Mutating a nanobody against a Leuconostoc bacteriocin immunity protein

A tyrosine between two glycines stood out on the target, a bacteriocin immunity protein from Leuconostoc. It lay in a loop near the end of the chain, beside a helical surface of mixed hydrophobic and polar residues. The binder was a nanobody, numbered here sequentially along its chain rather than by an antibody scheme.

Target sequence: MNRKKTQFWQMVNEIATDSSSDISRQEREILAHANQNMEHGIDDIKVAEDLKYKLSEQFITQGRLSATLVPIQSELLRLYLGYGRRDNISL

Starting nanobody: QVQLVESGGGLVQAGGSLRLSCAASGFILGIEDMAWYRQAPGKEREWVAAIDIILGLIKYADSVKGRFTISRDNAKNTVYLQMNSLKPEDTAVYYCYVVLDGGYWGQGTQVTVSA

Structure prediction before any mutation:
């Protein structure tokens, strides 16, 4: 796992475990689940896909996502889910 | 970069229809979560509809369900909100929002529904 991915998961863990983080209980549980899966050695690609699913479901069903988590979802797209895949399609 | 520009607002009689557009630039619309919000005078901005293309999920606020339809046209890099059976309580500035980087809002388009 490269340095950018390692730093990403460290950030997820810091947000999930810092009681002062400005996120909802539901959002904290979503991040904690991802941390648990990473800690248990589940493949980081699969953990990232599940995390994206849960954050998007949160956004869709609650009509919002805490501002603290918007960069997390954006960085998931960059690191794991092909942000720019359509940008790289030659045509 | 990233910009969202809403259009299609205006004055319409109750029972009428409008189609709002949210044209995106600075990124290619595809996998990002997008939503429409609205803000009536003196009220907090409220969520109206959201779309996620990867999950195939679309959701509406109860107040607009069955009357509004969110959709997108990838060829035009645009998200739409079709608003039917409009009511005076739908009067608001409508904003487009994308979950990208720290989040981007459009500047809004006014919808006014007269009795």
């Amino acid at each position: 796992m490269n340095r950018k991915k390692t730093q990403f998961w460290q950030m997820v863990n810091e947000i999930a475990t810092d009681s002062s983080s400005d996120i909802s209980r539901q959002e904290r549980e979503i991040l904690a689940h991802a941390n648990q899966n990473m800690e248990h050695g589940i493949d980081d690609i699969k953990v990232a896909e599940d995390l994206k699913y849960k954050l998007s479901e949160q956004f869709i069903t609650q009509g919002r996502l805490s501002a603290t988590l918007v960069p997390i979802q954006s960085e998931l797209l960059r690191l794991y889910l092909g942000y720019g895949r359509r940008d790289n399609i030659s045509l | 970069q990233v910009q969202l520009v809403e259009s299609g607002g205006g004055l319409v009689q109750a029972g009428g229809s409008l189609r709002l557009s949210c044209a995106a630039s600075g990124f290619i619309l595809g996998i990002e979560d997008m939503a429409w919000y609205r803000q009536a005078p003196g009220k907090e901005r409220e969520w109206v509809a959201a779309i996620d293309i990867i999950l195939g999920l679309i959701k509406y606020a109860d107040s607009v369900k069955g009357r509004f339809t969110i959709s997108r046209d990838n060829a035009k890099n645009t998200v739409y909100l079709q608003m039917n059976s409009l009511k005076p309580e739908d009067t608001a500035v409508y904003y487009c929002y994308v979950v990208l980087d720290g989040g981007y809002w459009g500047q809004g388009t006014q919808v006014t529904v007269s009795a």

All structures and effects on binding below came from prediction, so they are presumably fair guesses but were never measured. Each mutant was made from the current lead and compared with it. The starting design, the first lead, could not be placed reliably on the target, so its residues had no contacts worth describing.

The first mutant combined L29Y in CDR1 with L100W in CDR3, exchanging two leucines for aromatics. The modelled interface deteriorated, and both were dropped. The binding mode remained uncertain, and neither mutation could be blamed separately.

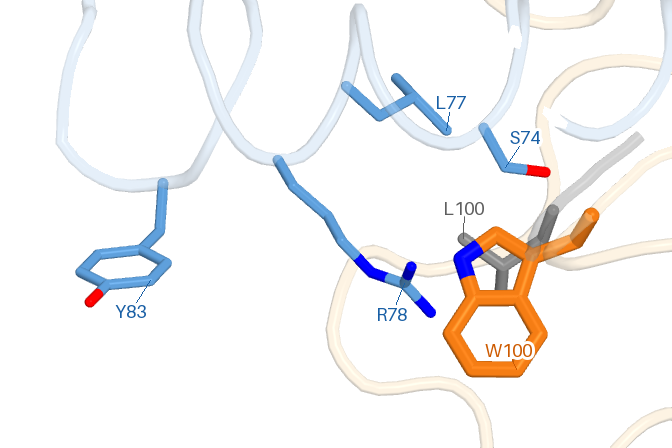
L100W near target Ser74, Leu77, Arg78 and Tyr83, with the old side chain gray, the new one orange and target residues blue. In every panel, a dashed line is a polar contact in that particular model; some don't hold up in repeat predictions, and the text doesn't count them.

K59M replaced a positive charge in CDR2 with an uncharged, flexible side chain. This was a predicted loss, with no dependable contacts to explain it.

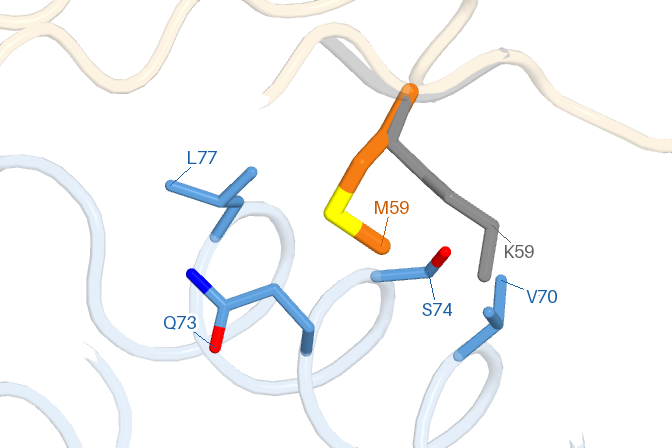
K59M with target Val70, Gln73, Ser74 and Leu77, the old binder overlaid on the new pose.

L29F and G30R put a ring and a long cationic side chain next to each other in CDR1. The modelled interface deteriorated and stayed ill defined. Arginine would have restricted a backbone that glycine left flexible, but its effect could not be separated from that of phenylalanine.

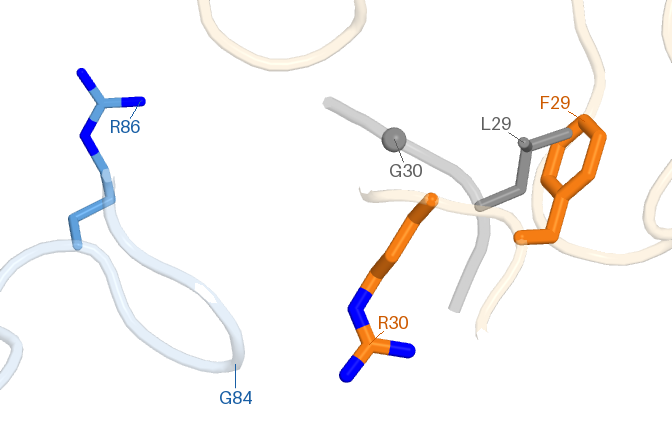
L29F and G30R near target Gly84 and Arg86.

D101R reversed a charge in CDR3. A predicted loss followed, again without a settled position on the target. Repulsion from the target's arginines was conceivable, though no contacts established it.

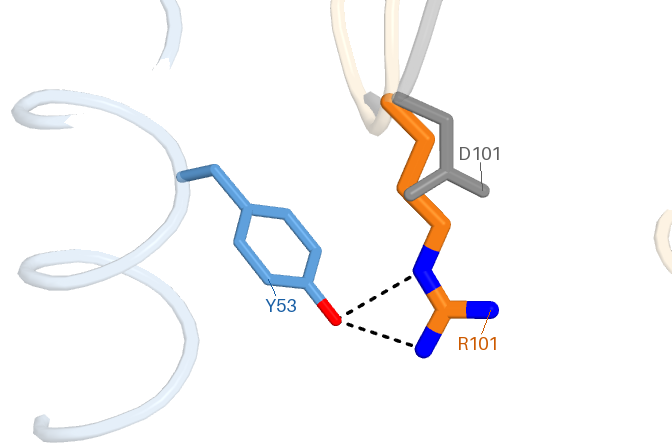
D101R with target Tyr53, the old binder overlaid on the new pose.

D52L swapped a CDR2 carboxylate for a hydrophobic group of similar shape. The modelled interface deteriorated. Placement was still unreliable, so the loss of a polar partner was only a guess at the cause.

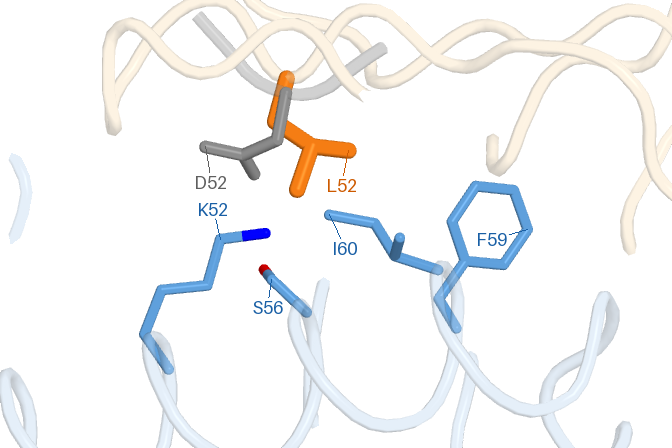
D52L near target Lys52, Ser56, Phe59 and Ile60.

L55Q went the other way in the same loop, from hydrophobic to polar. It brought a predicted loss and no interpretable contacts.

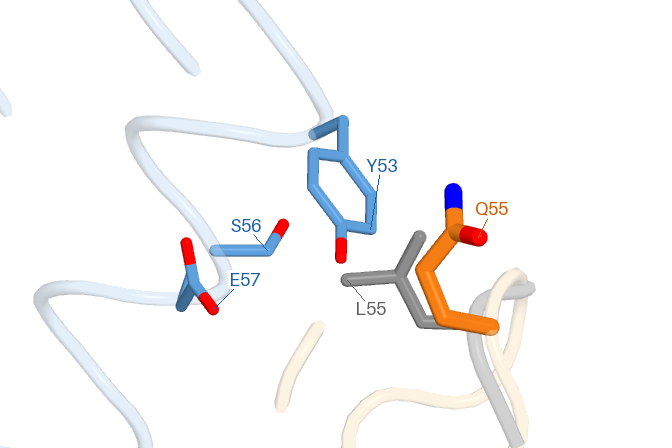
L55Q near target Tyr53, Ser56 and Glu57.

G30D added a short acidic side chain to CDR1. The modelled interface deteriorated, with the nanobody still unplaced. Since both charges had now been tried here, giving up glycine seemed a likelier problem than the sign of the charge.

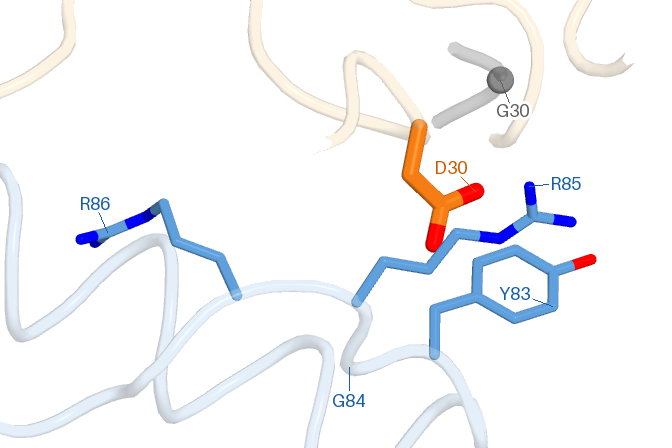
G30D near target Tyr83, Gly84, Arg85 and Arg86.

D101S and G103H removed an acid from CDR3 and added a ring two positions along. The pair gave a predicted loss that the uncertain model could not explain, and the starting design remained the lead.

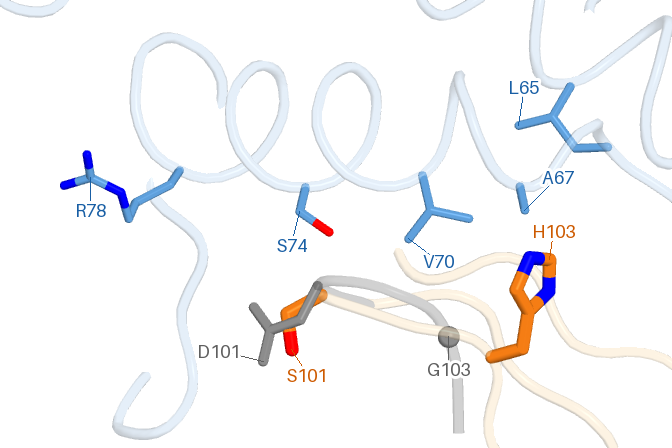
D101S and G103H near target Leu65, Ala67, Val70, Ser74 and Arg78.

L29H replaced the CDR1 leucine with a small polar ring. The modelled interface improved, and this mutant became the current lead. The nanobody now had a credible binding mode, with His29 resting against target Gly82 and Tyr83. Histidine probably suited this loop because it could both pack and hydrogen bond with exposed backbone. The larger tyrosine and phenylalanine had not done the same, although each had come with a second mutation.

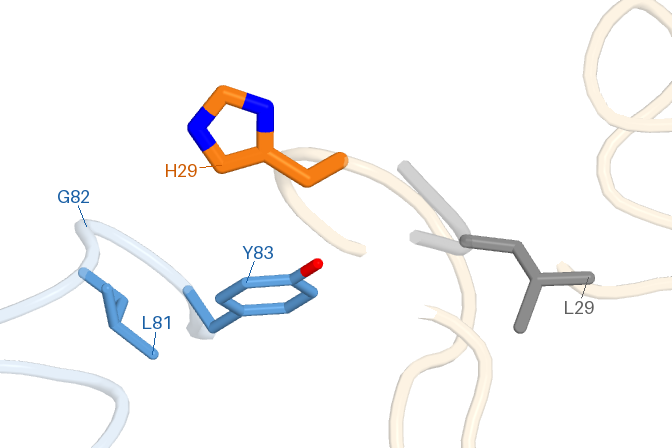
L29H with target Leu81, Gly82 and Tyr83, the old binder overlaid on the new pose.

I28T and L100T were tried together. Binder Ile28 had lain against target Gly84, Arg85, Arg86 and Ile89, with a hydrogen bond between its backbone and that of Gly84, while Leu100 had touched target Tyr83. The predicted loss was large, and the binding mode became uncertain. The smaller, more polar threonines may have weakened packing on the target loop, but their shares of the loss were unknown.

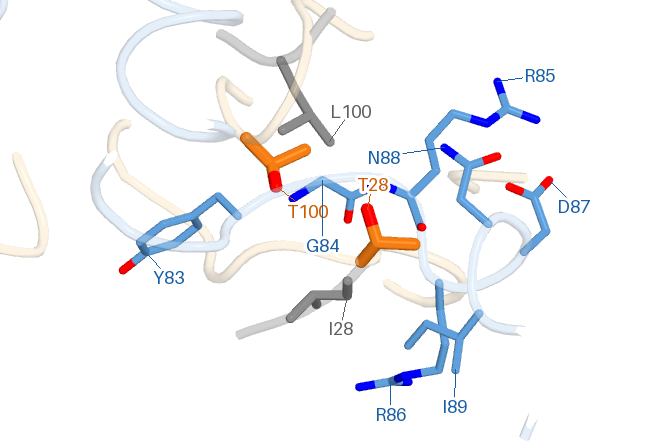
I28T and L100T with the target stretch from Tyr83 to Ile89, the mutant overlaid on the earlier pose.

The next mutant carried D33Q and Y97F. Binder Asp33 had formed a salt bridge with target Lys52 and hydrogen bonds with Ser56 and Gln73, and both it and Tyr97 had contacted target Phe59. The modelled interface deteriorated and could no longer be located reliably. Neutralizing so well connected an aspartate was a plausible cause, though removing the tyrosine hydroxyl might also have mattered.

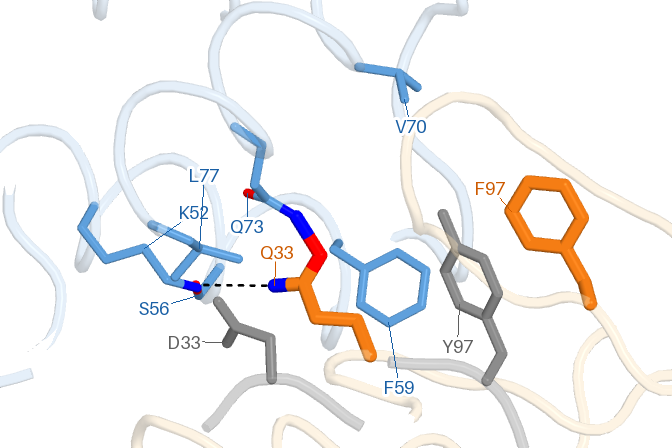
D33Q and Y97F near target Lys52, Ser56, Phe59 and Gln73.

G30E altered a CDR1 glycine that had only grazed target Tyr83. The result was a large predicted loss, with no stable placement. So light a contact did not explain this. Arginine, aspartate and glutamate had all appeared in losing mutants, suggesting that CDR1 needed glycine's backbone freedom or lack of bulk.

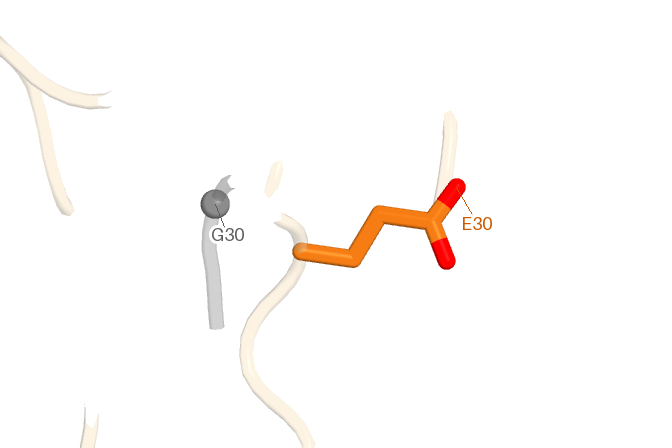
G30E, with no target residue near enough to be drawn.

E32D shortened a CDR1 acid that had formed a salt bridge with target Lys52 and packed against Lys52, Leu77 and Tyr83. This gave a predicted gain and was carried forward. Asp32 kept the salt bridge and shed the packing contacts. The shorter side chain perhaps reached the lysine without pushing a charge against the leucine and the aromatic ring.

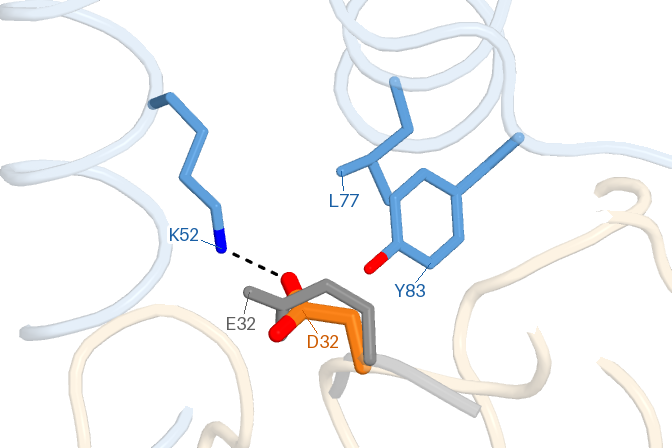
E32D with target Lys52, Leu77 and Tyr83.

Y97I replaced the ring at the base of CDR3 that had leaned on target Phe59. The modelled interface deteriorated sharply, leaving no trustworthy contacts. A short, branched isoleucine probably could not match the reach and flat surface of tyrosine.

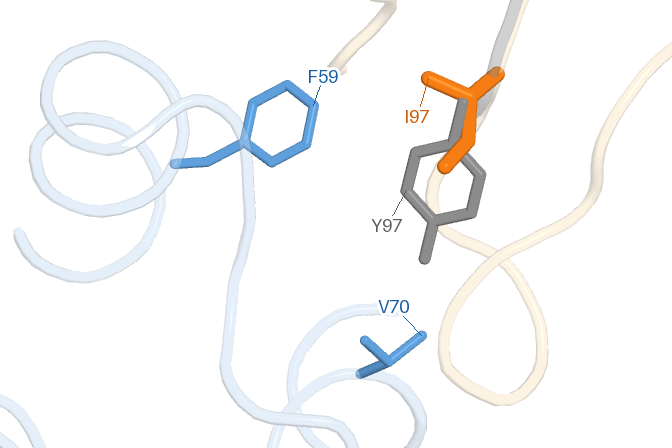
Y97I with target Phe59 and Val70, the mutant overlaid on the earlier pose.

D101P changed a CDR3 aspartate that had packed against target Arg85 and formed a salt bridge with it. A large predicted loss resulted, and the binding mode dissolved. Proline removed the charge and the backbone NH while stiffening the loop. The earlier arginine and serine mutants had also lacked the carboxylate, making its loss a plausible common cause.

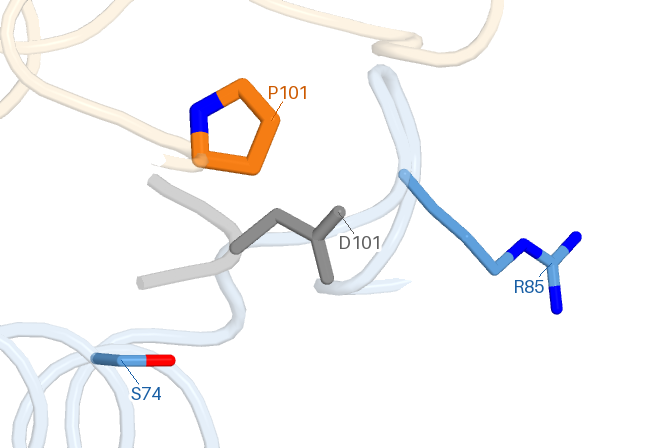
D101P near target Ser74 and Arg85.

H29V put a small, branched hydrocarbon where histidine had met target Gly82 and Tyr83. The modelled interface deteriorated greatly and lost its defined position. Like the original leucine, valine offered neither a ring nor a polar group, supporting the inference that this spot favored histidine's combination.

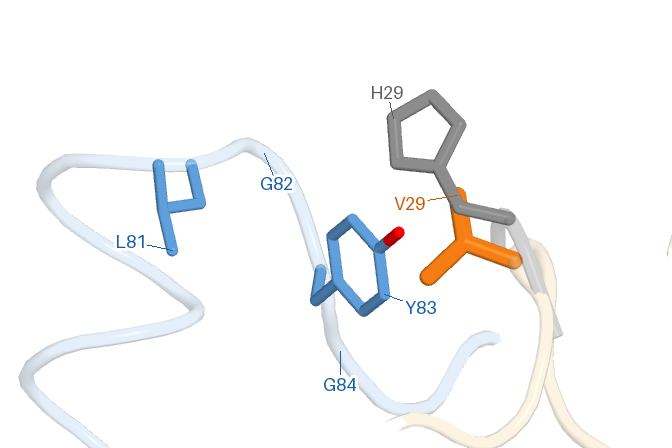
H29V near target Leu81, Gly82, Tyr83 and Gly84.

L100Q and G103E made CDR3 more polar. Leu100 had packed against target Leu77 and Tyr83, and Gly103 had just brushed target Val70 and Ser74. The pair produced a predicted gain and was kept. Gln100 retained only the Leu77 contact, while Glu103 packed against Val70. Elsewhere, binder Phe27, Tyr37 and Leu55 gained contacts with target Arg85, Gly63 and Lys52, respectively. Binder Asp33 lost its hydrogen bond to Ser56, Asp52 its contact with Ile60, and Val99 its packing on Gln73. A small resettling of the whole nanobody may have been responsible, and neither mutation could be credited alone.

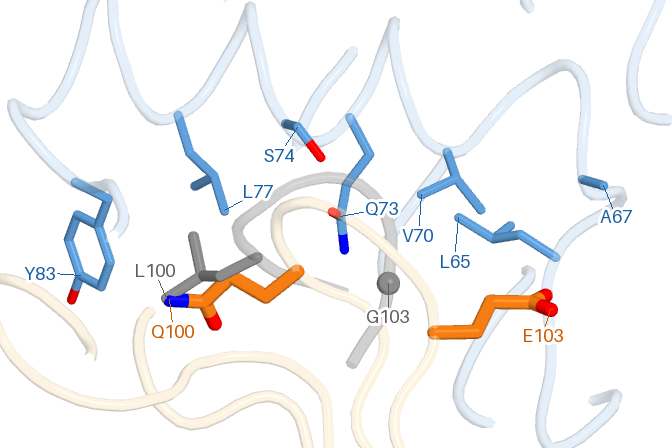
L100Q and G103E near target Val70, Gln73, Ser74, Leu77 and Tyr83.

That mutant, carrying L29H, E32D, L100Q and G103E, was the best overall. Its interface was modelled with confidence and represented a large predicted gain over the start.

Final nanobody: QVQLVESGGGLVQAGGSLRLSCAASGFIHGIDDMAWYRQAPGKEREWVAAIDIILGLIKYADSVKGRFTISRDNAKNTVYLQMNSLKPEDTAVYYCYVVQDGEYWGQGTQVTVSA

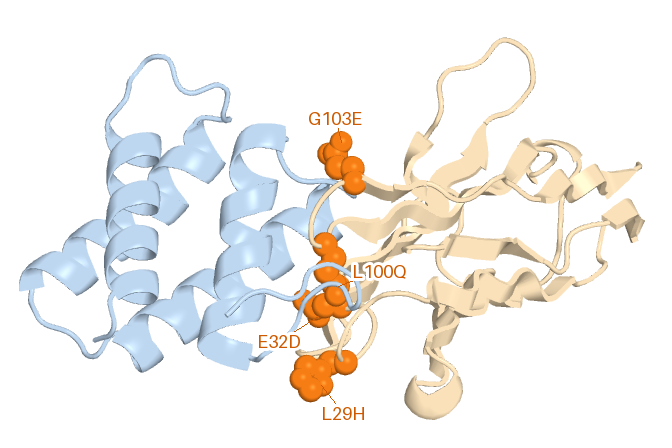
The final complex, with the target pale blue, the binder pale orange and side chains that differ from the start as orange spheres.

On the target loop from Gly82 to Arg86, the predictions favored backbone pairing and close packing. Binder Gly26 and Ile28 bonded backbone to backbone with Arg86 and Gly84, while His29 packed on Tyr83 and hydrogen bonded to the Gly82 backbone. Binder Asp101 and Tyr104 made hydrogen bonds with Arg85, the aspartate to its backbone.

On the helices, the predictions favored short acids surrounded by hydrophobic packing. Binder Asp32 and Asp52 paired with target Lys52, and Asp33 bonded to Gln73. Binder Tyr97 and Val99 covered target Phe59, while Ile54, Leu55 and Leu57 lay across Lys52, Tyr53 and Ile60. Gln100 and Glu103, favored only as a pair, met target Leu77 and Val70.

Single mutations argued against an aliphatic residue at binder position 29, an acid in place of Gly30, isoleucine for Tyr97, and arginine or proline for Asp101. With less structural support, the predictions also favored leaving Asp52, Leu55 and Lys59 as they were.